# A nanobody interface with phage tail protein E

This site on phage tail protein E posed a mixed chemical problem. Its helices displayed nonpolar side chains, which must be covered closely to exclude water, near acidic groups that are costly to bury without a polar partner. A 122-residue nanobody had to accommodate both.

Target sequence: MTSKATTTAHVSDAIELDSPVKRGEQTIDSLTLRKPTAGELRGVNLSDVLQLQTDALIKLIPRLSAPSLTEHEVRNMDPADLVQCGGEIAGFLLTKRAKGEAA

Starting binder sequence: QLQLVESGGGLVQPGGSLRLSCAASGFLFEYSFMAWVRQPHGKGLEYIATIVYVGNLTWYSDSVKGRFTISRDNAKNTLYLQMNSLKPEDTAMYYCAKTRYGRGPKGKLEYKGQGTQVTVSS

Modelled complex:
Amino acid sequence: MTSKATTTAHVSDAIELDSPVKRGEQTIDSLTLRKPTAGELRGVNLSDVLQLQTDALIKLIPRLSAPSLTEHEVRNMDPADLVQCGGEIAGFLLTKRAKGEAA
Amino acid sequence: QLQLVESGGGLVQPGGSLRLSCAASGFLFEYSFMAWVRQPHGKGLEYIATIVYVGNLTWYSDSVKGRFTISRDNAKNTLYLQMNSLKPEDTAMYYCAKTRYGRGPKGKLEYKGQGTQVTVSS
Repeated sequence: MTSKATTTAHVSDAIELDSPVKRGEQTIDSLTLRKPTAGELRGVNLSDVLQLQTDALIKLIPRLSAPSLTEHEVRNMDPADLVQCGGEIAGFLLTKRAKGEAA
Repeated sequence: QLQLVESGGGLVQPGGSLRLSCAASGFLFEYSFMAWVRQPHGKGLEYIATIVYVGNLTWYSDSVKGRFTISRDNAKNTLYLQMNSLKPEDTAMYYCAKTRYGRGPKGKLEYKGQGTQVTVSS
């Protein structure tokens, strides 16, 4: 449960996957990512996240995605989809000033 | 203050080449997804090329693929567009843009510069 009404600030826009993730009969063709808490960053180097390092994203995306992906599914994502997810997560970690947004 | 300043436009004959540059400031360029968009006179914006900030992932519209090359130098906070084999239909105002990442036009436009005019005419 989020504690804020500003869901767009804490959850990404829907990410349409170039290569949908298949789960038997189901196909995941879009997902959202939420802003990580400090606990969700455990075991992950923030510099690696900002640099879109694959190992960091494979650990973080399962914790943050809706629907929740497994590490196996993330490991097999299209690289373009992985970069898009990584960019949204990195955006949550940068200040508004660093992104050039109004202070 | 966020700024994107394009340069390198001009008048060129069909078949010619130009190299556009975009100087960026006021944000962390090395963590930003960037694009070139263009606007022919009296028409809407067209996304022509996008680039990520890490690795070599690029996208090009079909209208420019094979002729234009987007690149970036994160150390110089500069985005580039090499335009070869220019055609009259490439005539437009060209804008450097900061975007959210998405393949091509799926990347939401956040900010664009003032533009540099490219005119391809015999």

All structures and outcomes were computational predictions, and none was measured in an assay. Each candidate was made from and compared with the working design, the best obtained up to that point. Residues belong to the binder unless introduced as the target's.

## The nonpolar face and its borders

Taken together, Y31F and Y53F appeared to disfavor predicted binding. F53 still lay against target L52 and also met target L50, but lacked the tyrosine's hydrogen bond to the latter's backbone. Position 31 loosened against target L50. Either missing hydroxyl could have contributed.

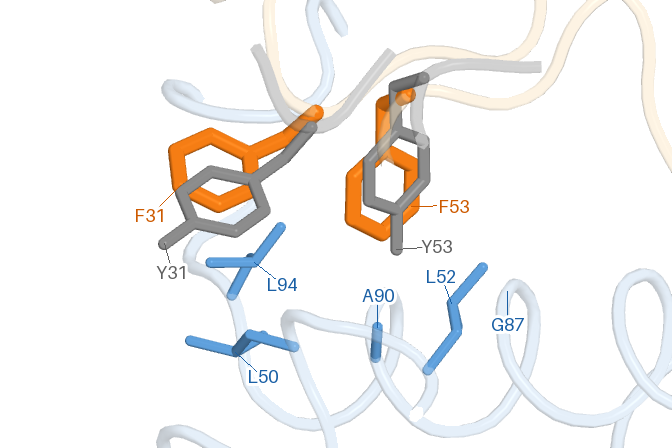
Y53F and Y31F near target L50, L52 and L94, with old side chains in gray, new ones in orange and target residues in blue. Throughout, dashed lines are the polar contacts of just the one model drawn; the text follows the consensus of the predictions, so the two can differ.

When V52I and Y53I were applied, binding was expected to weaken. I52 reached target A80 as well as V83, but I53 could not hydrogen-bond to target L50. The binder shifted, and L28 lost its backbone bond to target A98, suggesting that the branched side chains fitted the original arrangement poorly.

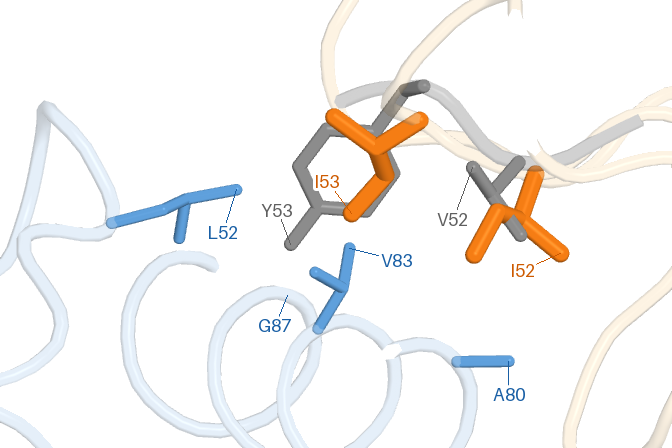
Y53I and V52I near target L52, A80 and V83, with the old binder laid onto the new pose.

Predicted binding after F33I and L57E was far weaker. F33 had covered target V83 and G87, and L57 target A80 and V83. The candidate could not be placed reliably, though removing a ring and bringing a carboxylate to this nonpolar surface were both plausible costs.

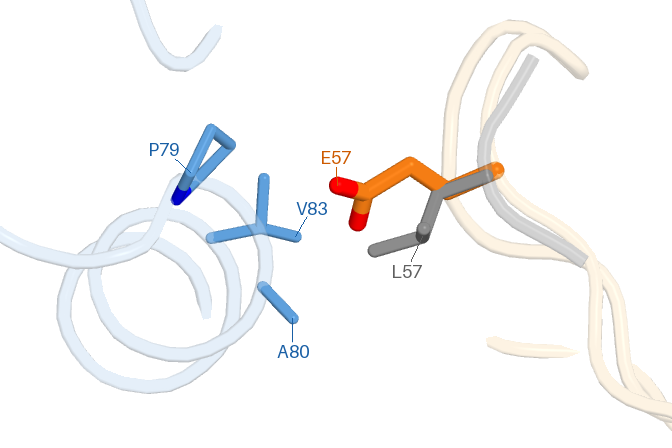
L57E near target P79, A80 and V83, with the candidate laid onto the earlier pose.

The candidate carrying G102L and L109I was modelled as a better binder, and became the working design. Where glycine had only grazed target Q84, L102 bonded to it through the binder backbone and rested on target A80. The R100 backbone also gained a bond to target Q84. Position 109 made no lasting contact either way, so the visible gains centered on 102, although the changes were not separated.

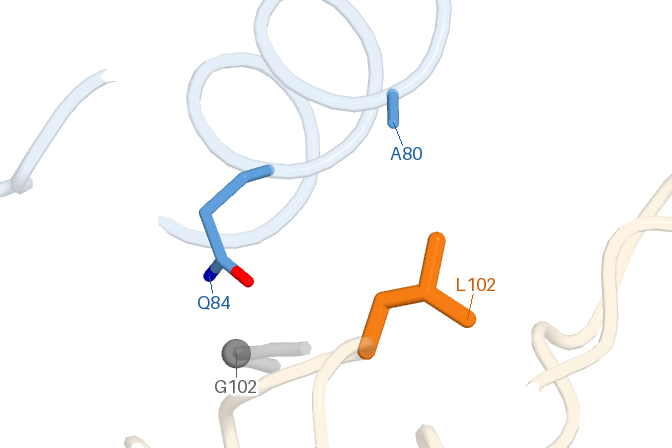
G102L beside target A80 and Q84.

## The leucine patch and neighboring helices

L28V and V54A brought predicted binding down. V28 preserved the backbone bond and packing with target A98. The shorter A54, however, no longer reached target Q51 and L52, and Y53 lost its bond to target L50. Valine may have helped to seat the adjacent tyrosine.

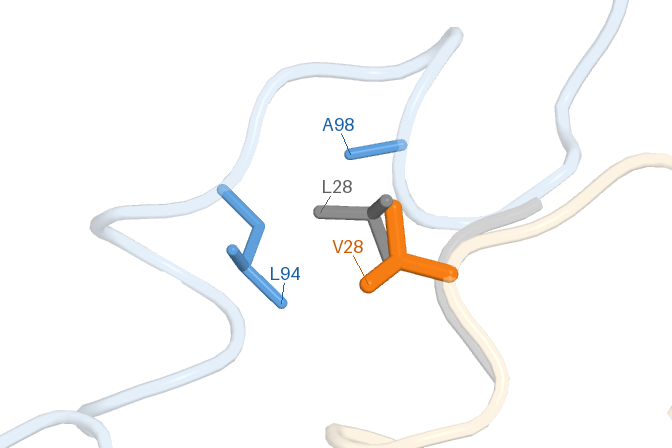
L28V beside target L94 and A98.

The candidate with F27M and Y31F probably bound less strongly, by prediction. The F27 ring had rested against target K99, whereas flexible methionine only brushed that segment. F31 kept target L50 but lost target L94, consistent with looser packing at both positions.

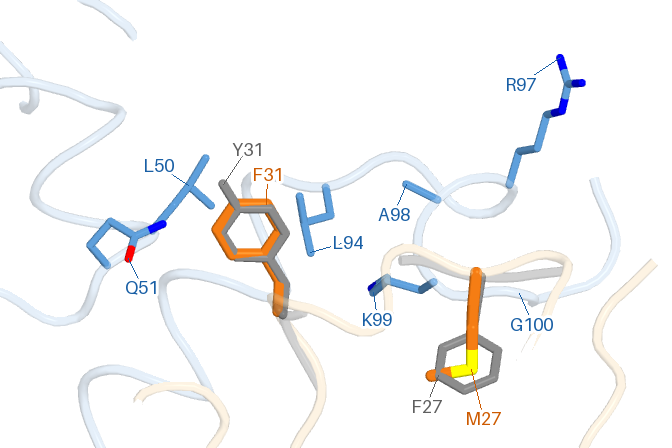
Y31F and F27M near target L50, L94 and K99.

As a pair, F33H and L102R appeared to disfavor modelled binding strongly. R102 added a salt bridge to target D18 and a bond to the backbone of target A80, while H33 retained little of phenylalanine's contact with target G87. Poorer cover from the polar ring, or the cost of desolvating arginine, may have outweighed the new bonds.

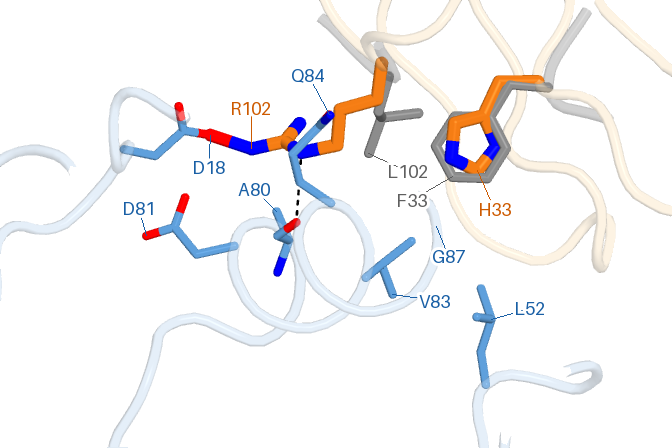
L102R and F33H near target D18, A80, V83 and G87.

## The acidic flank and adjoining surface

When Y101F and K108P were introduced, binding was expected to remain about the same. Both rings at 101 only skimmed target Q84, and neither residue at 108 engaged the target steadily, so there was apparently little to lose. Neither change was kept.

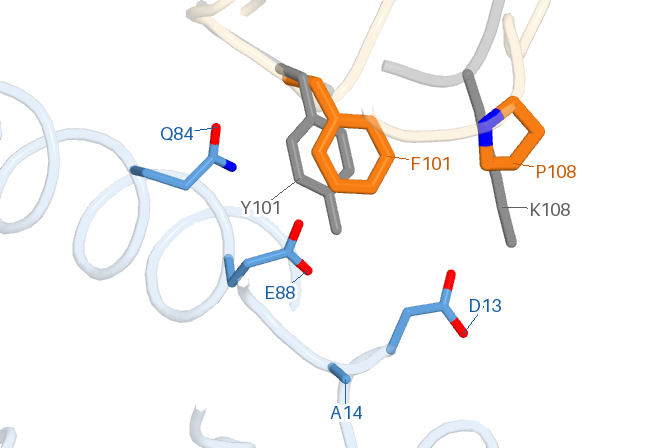
Y101F and K108P near target D13, Q84 and E88.

Computed binding after Y31F and L102A was essentially unchanged, and the working design stood. Here F31 held both target L50 and L94. A102 lost contact with target A80 but kept the backbone bond to target Q84, which needed no long side chain. New packing by F33 and R103 may have compensated.

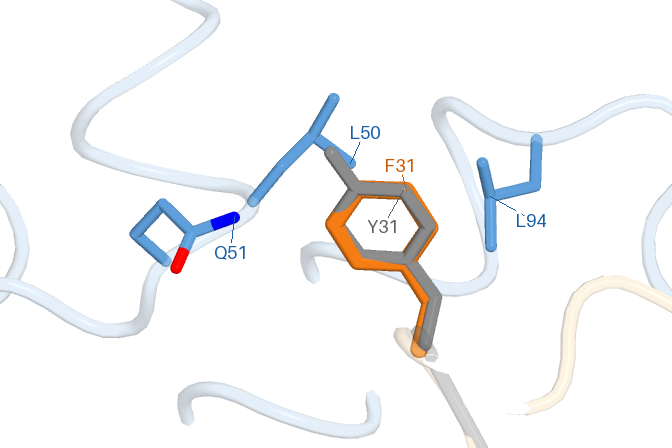
Y31F beside target L50, Q51 and L94.

The R100V and K108R candidate was a worse predicted binder than the working design. V100 retained the backbone bond to target Q84 but gave up the salt bridge to target E88, and L57 left target A80. A new salt bridge from R108 to target D13 apparently did not repay these losses.

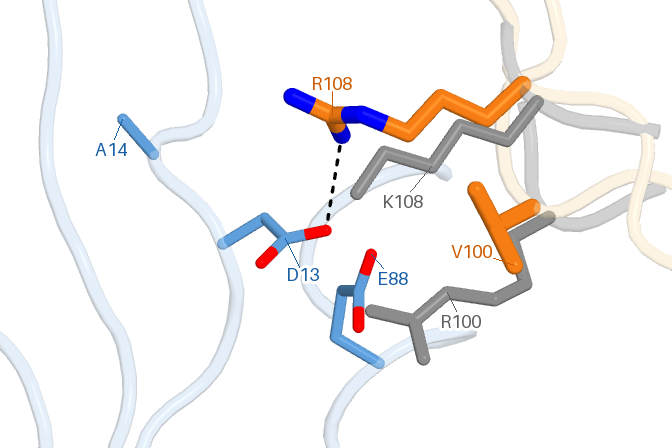
R100V and K108R near target D13, A14 and E88.

R100H and L102T sent predicted binding sharply down. Histidine, shorter and mostly neutral, replaced the salt bridge to target E88 with a hydrogen bond, and T102 lost leucine's packing on target A80. The binder moved and neither position kept its backbone bond to target Q84, suggesting that the loop had been unseated.

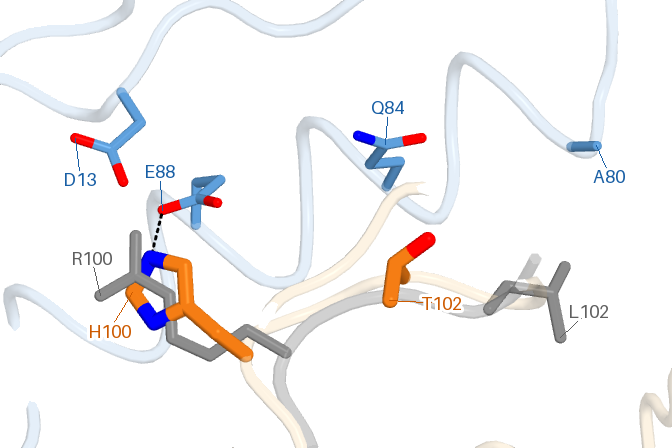
R100H and L102T near target A80, Q84 and E88.

## The aromatic cluster

The Y53R and L102Q candidate was predicted to bind far less strongly. Y53 had engaged target L50 and L52, and L102 target A80 and Q84. No dependable complex emerged, so a mismatch between the polar replacements and these largely nonpolar partners remained conjecture.

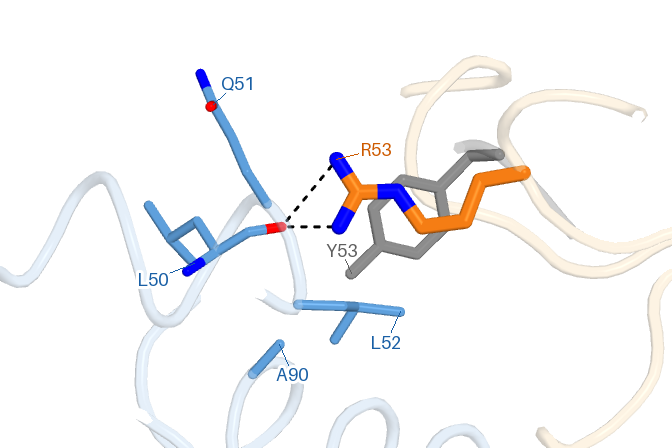
Y53R near target L50, Q51 and L52.

Together, Y31N and F33W appeared to disfavor predicted binding severely. Y31 had covered target L50 and L94, and F33 target G87. Asparagine may have offered too little nonpolar surface, or tryptophan too much bulk, but the binder's placement was too uncertain to tell.

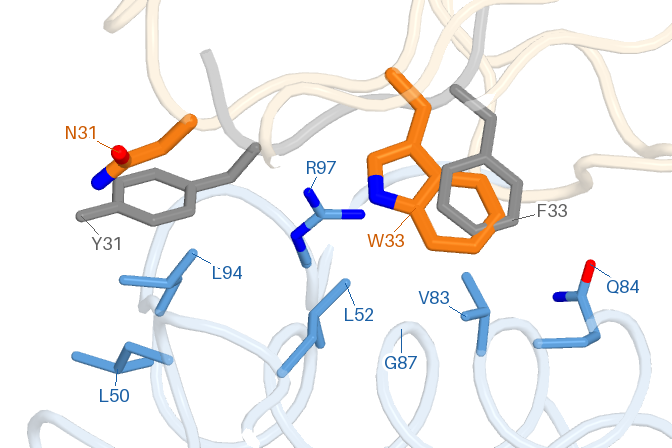
F33W and Y31N near target L50, V83, G87 and L94.

With Y31V and V52M applied, binding was expected to weaken. V31 reached target L94 but no longer target L50, while M52 kept valine's contact with target V83. A ring at 31 may have been better able to span the leucines.

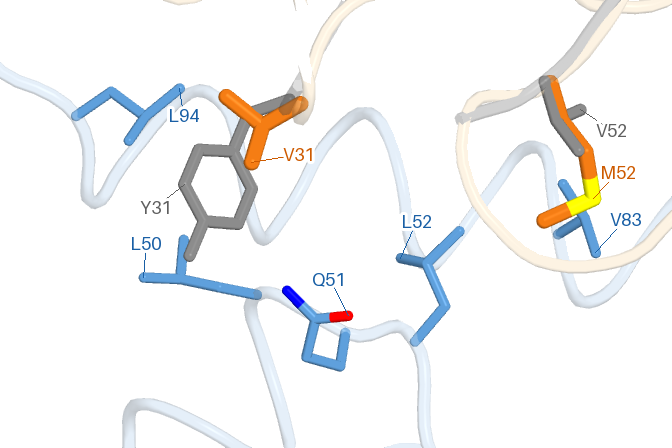
Y31V and V52M near target L50, V83 and L94.

## The target's C-terminal segment

Modelled binding after G26L and L28V was about the same, and neither change was retained. Like glycine, L26 scarcely met target R97 and G100. V28 maintained the packing and backbone bond with target A98, consistent with an undisturbed interface.

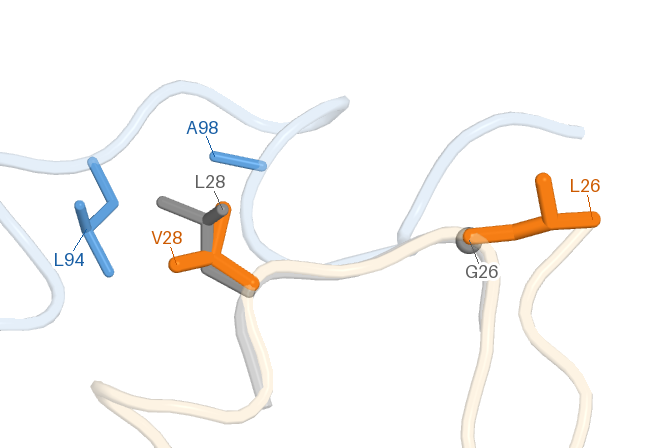
L28V and G26L near target L94 and A98.

The F27W and L28Y candidate was computed to be a worse binder than the working design. The larger side chains kept their respective partners, target K99 and A98, while L57 lost target A80. The local contacts did not explain the decline.

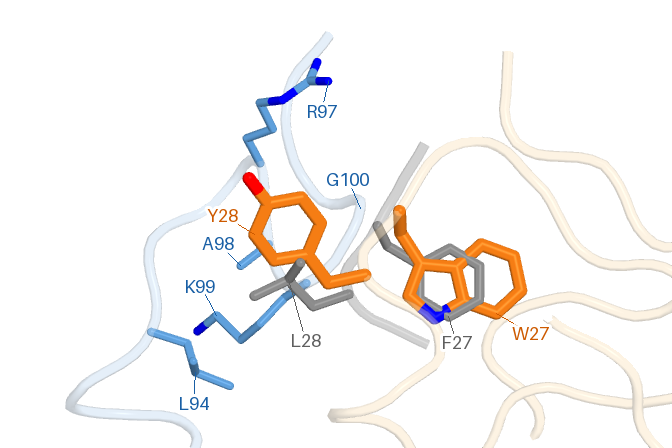
F27W and L28Y near target R97, A98 and K99.

## Around the helix bearing target Q84

L28A and Y101R brought predicted binding up, and both entered the working design. A28 preserved the contacts with target A98. Unlike the loosely placed tyrosine, R101 formed a salt bridge with target E88, lay against target Q84 and bonded to the backbone of target A14. A long cation plausibly suited this acidic flank, although its effect was not isolated.

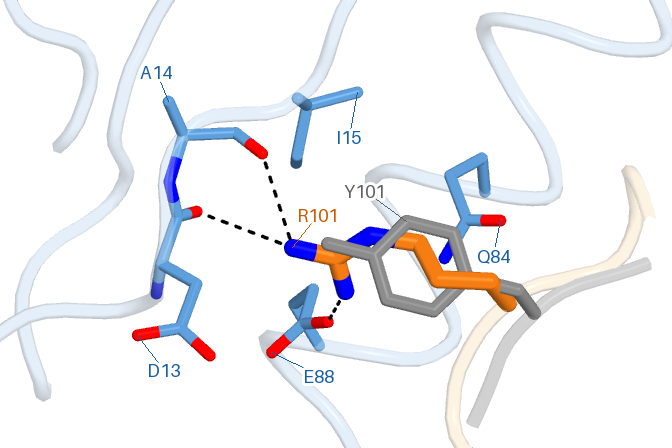
Y101R near target D13, A14, Q84 and E88.

The V52A and L57V candidate probably bound more strongly, by prediction, and was carried forward. A52 largely withdrew from target V83, whereas V57 kept that partner and added target A80. F33 gained target V83 and Q84, although V54 lost target Q51. Smaller side chains may have let the helix settle closer to the ring.

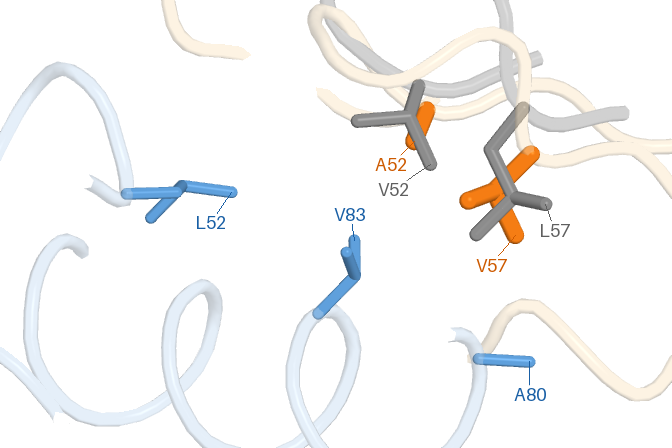
L57V and V52A near target L52, A80 and V83.

Taken together, L102Y and K108S appeared to disfavor computed binding greatly. Y102 added packing on target A80, V83 and Q84 and a bond to the backbone of target A80, while V57 lost its contact there. S108 lacked the salt bridge that K108 had by then formed with target D13. Lost charge pairing, crowding by tyrosine, or both could have been responsible.

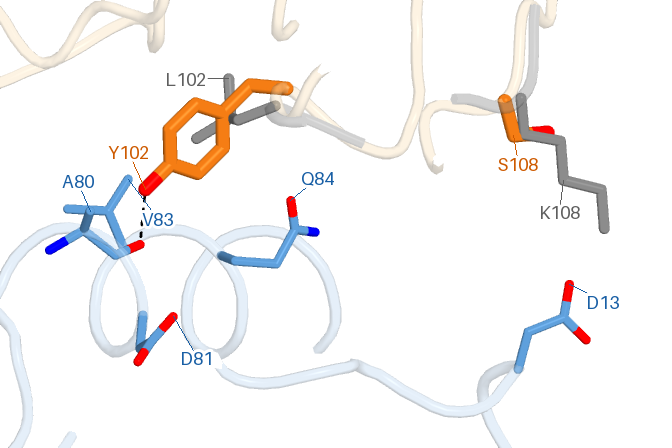
L102Y and K108S near target D13, A80, V83 and Q84.

## The whole interface

The best design combined L28A, V52A, L57V, Y101R, G102L and L109I. Its interface was confidently modelled, and its predicted binding was far better than that of the starting design.

Final binder sequence: QLQLVESGGGLVQPGGSLRLSCAASGFAFEYSFMAWVRQPHGKGLEYIATIAYVGNVTWYSDSVKGRFTISRDNAKNTLYLQMNSLKPEDTAMYYCAKTRRLRGPKGKIEYKGQGTQVTVSS

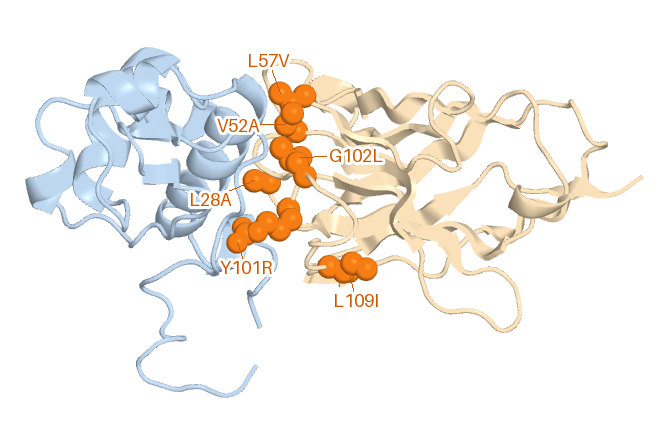
The final complex, with the target in pale blue, the binder in pale orange and side chains that differ from the start as orange spheres.

On the nonpolar face, the predictions favored a ring at 31 across target L50 and L94, F33 against target V83 and G87, and Y53 on target L52 with its hydroxyl bonded to the backbone of target L50. Compact A52, V54 and V57 accompanied these rings. F27 rested on target K99, while alanine sufficed at 28 for the backbone bond to target A98.

On the acidic flank, they favored long cations: R100 and R101 for target E88, R103 for target D18, K106 for target E16 and K108 for target D13. Leucine, or apparently alanine, suited 102, whose backbone bonded to target Q84.

Because changes came in pairs, individual liabilities remained inferences. The predictions argued against replacing F27, F33, Y53 or R100, removing the ring at 31, and placing an acid at 57 or a polar side chain at 102. Added contacts at one position did not reliably make up for those lost at another.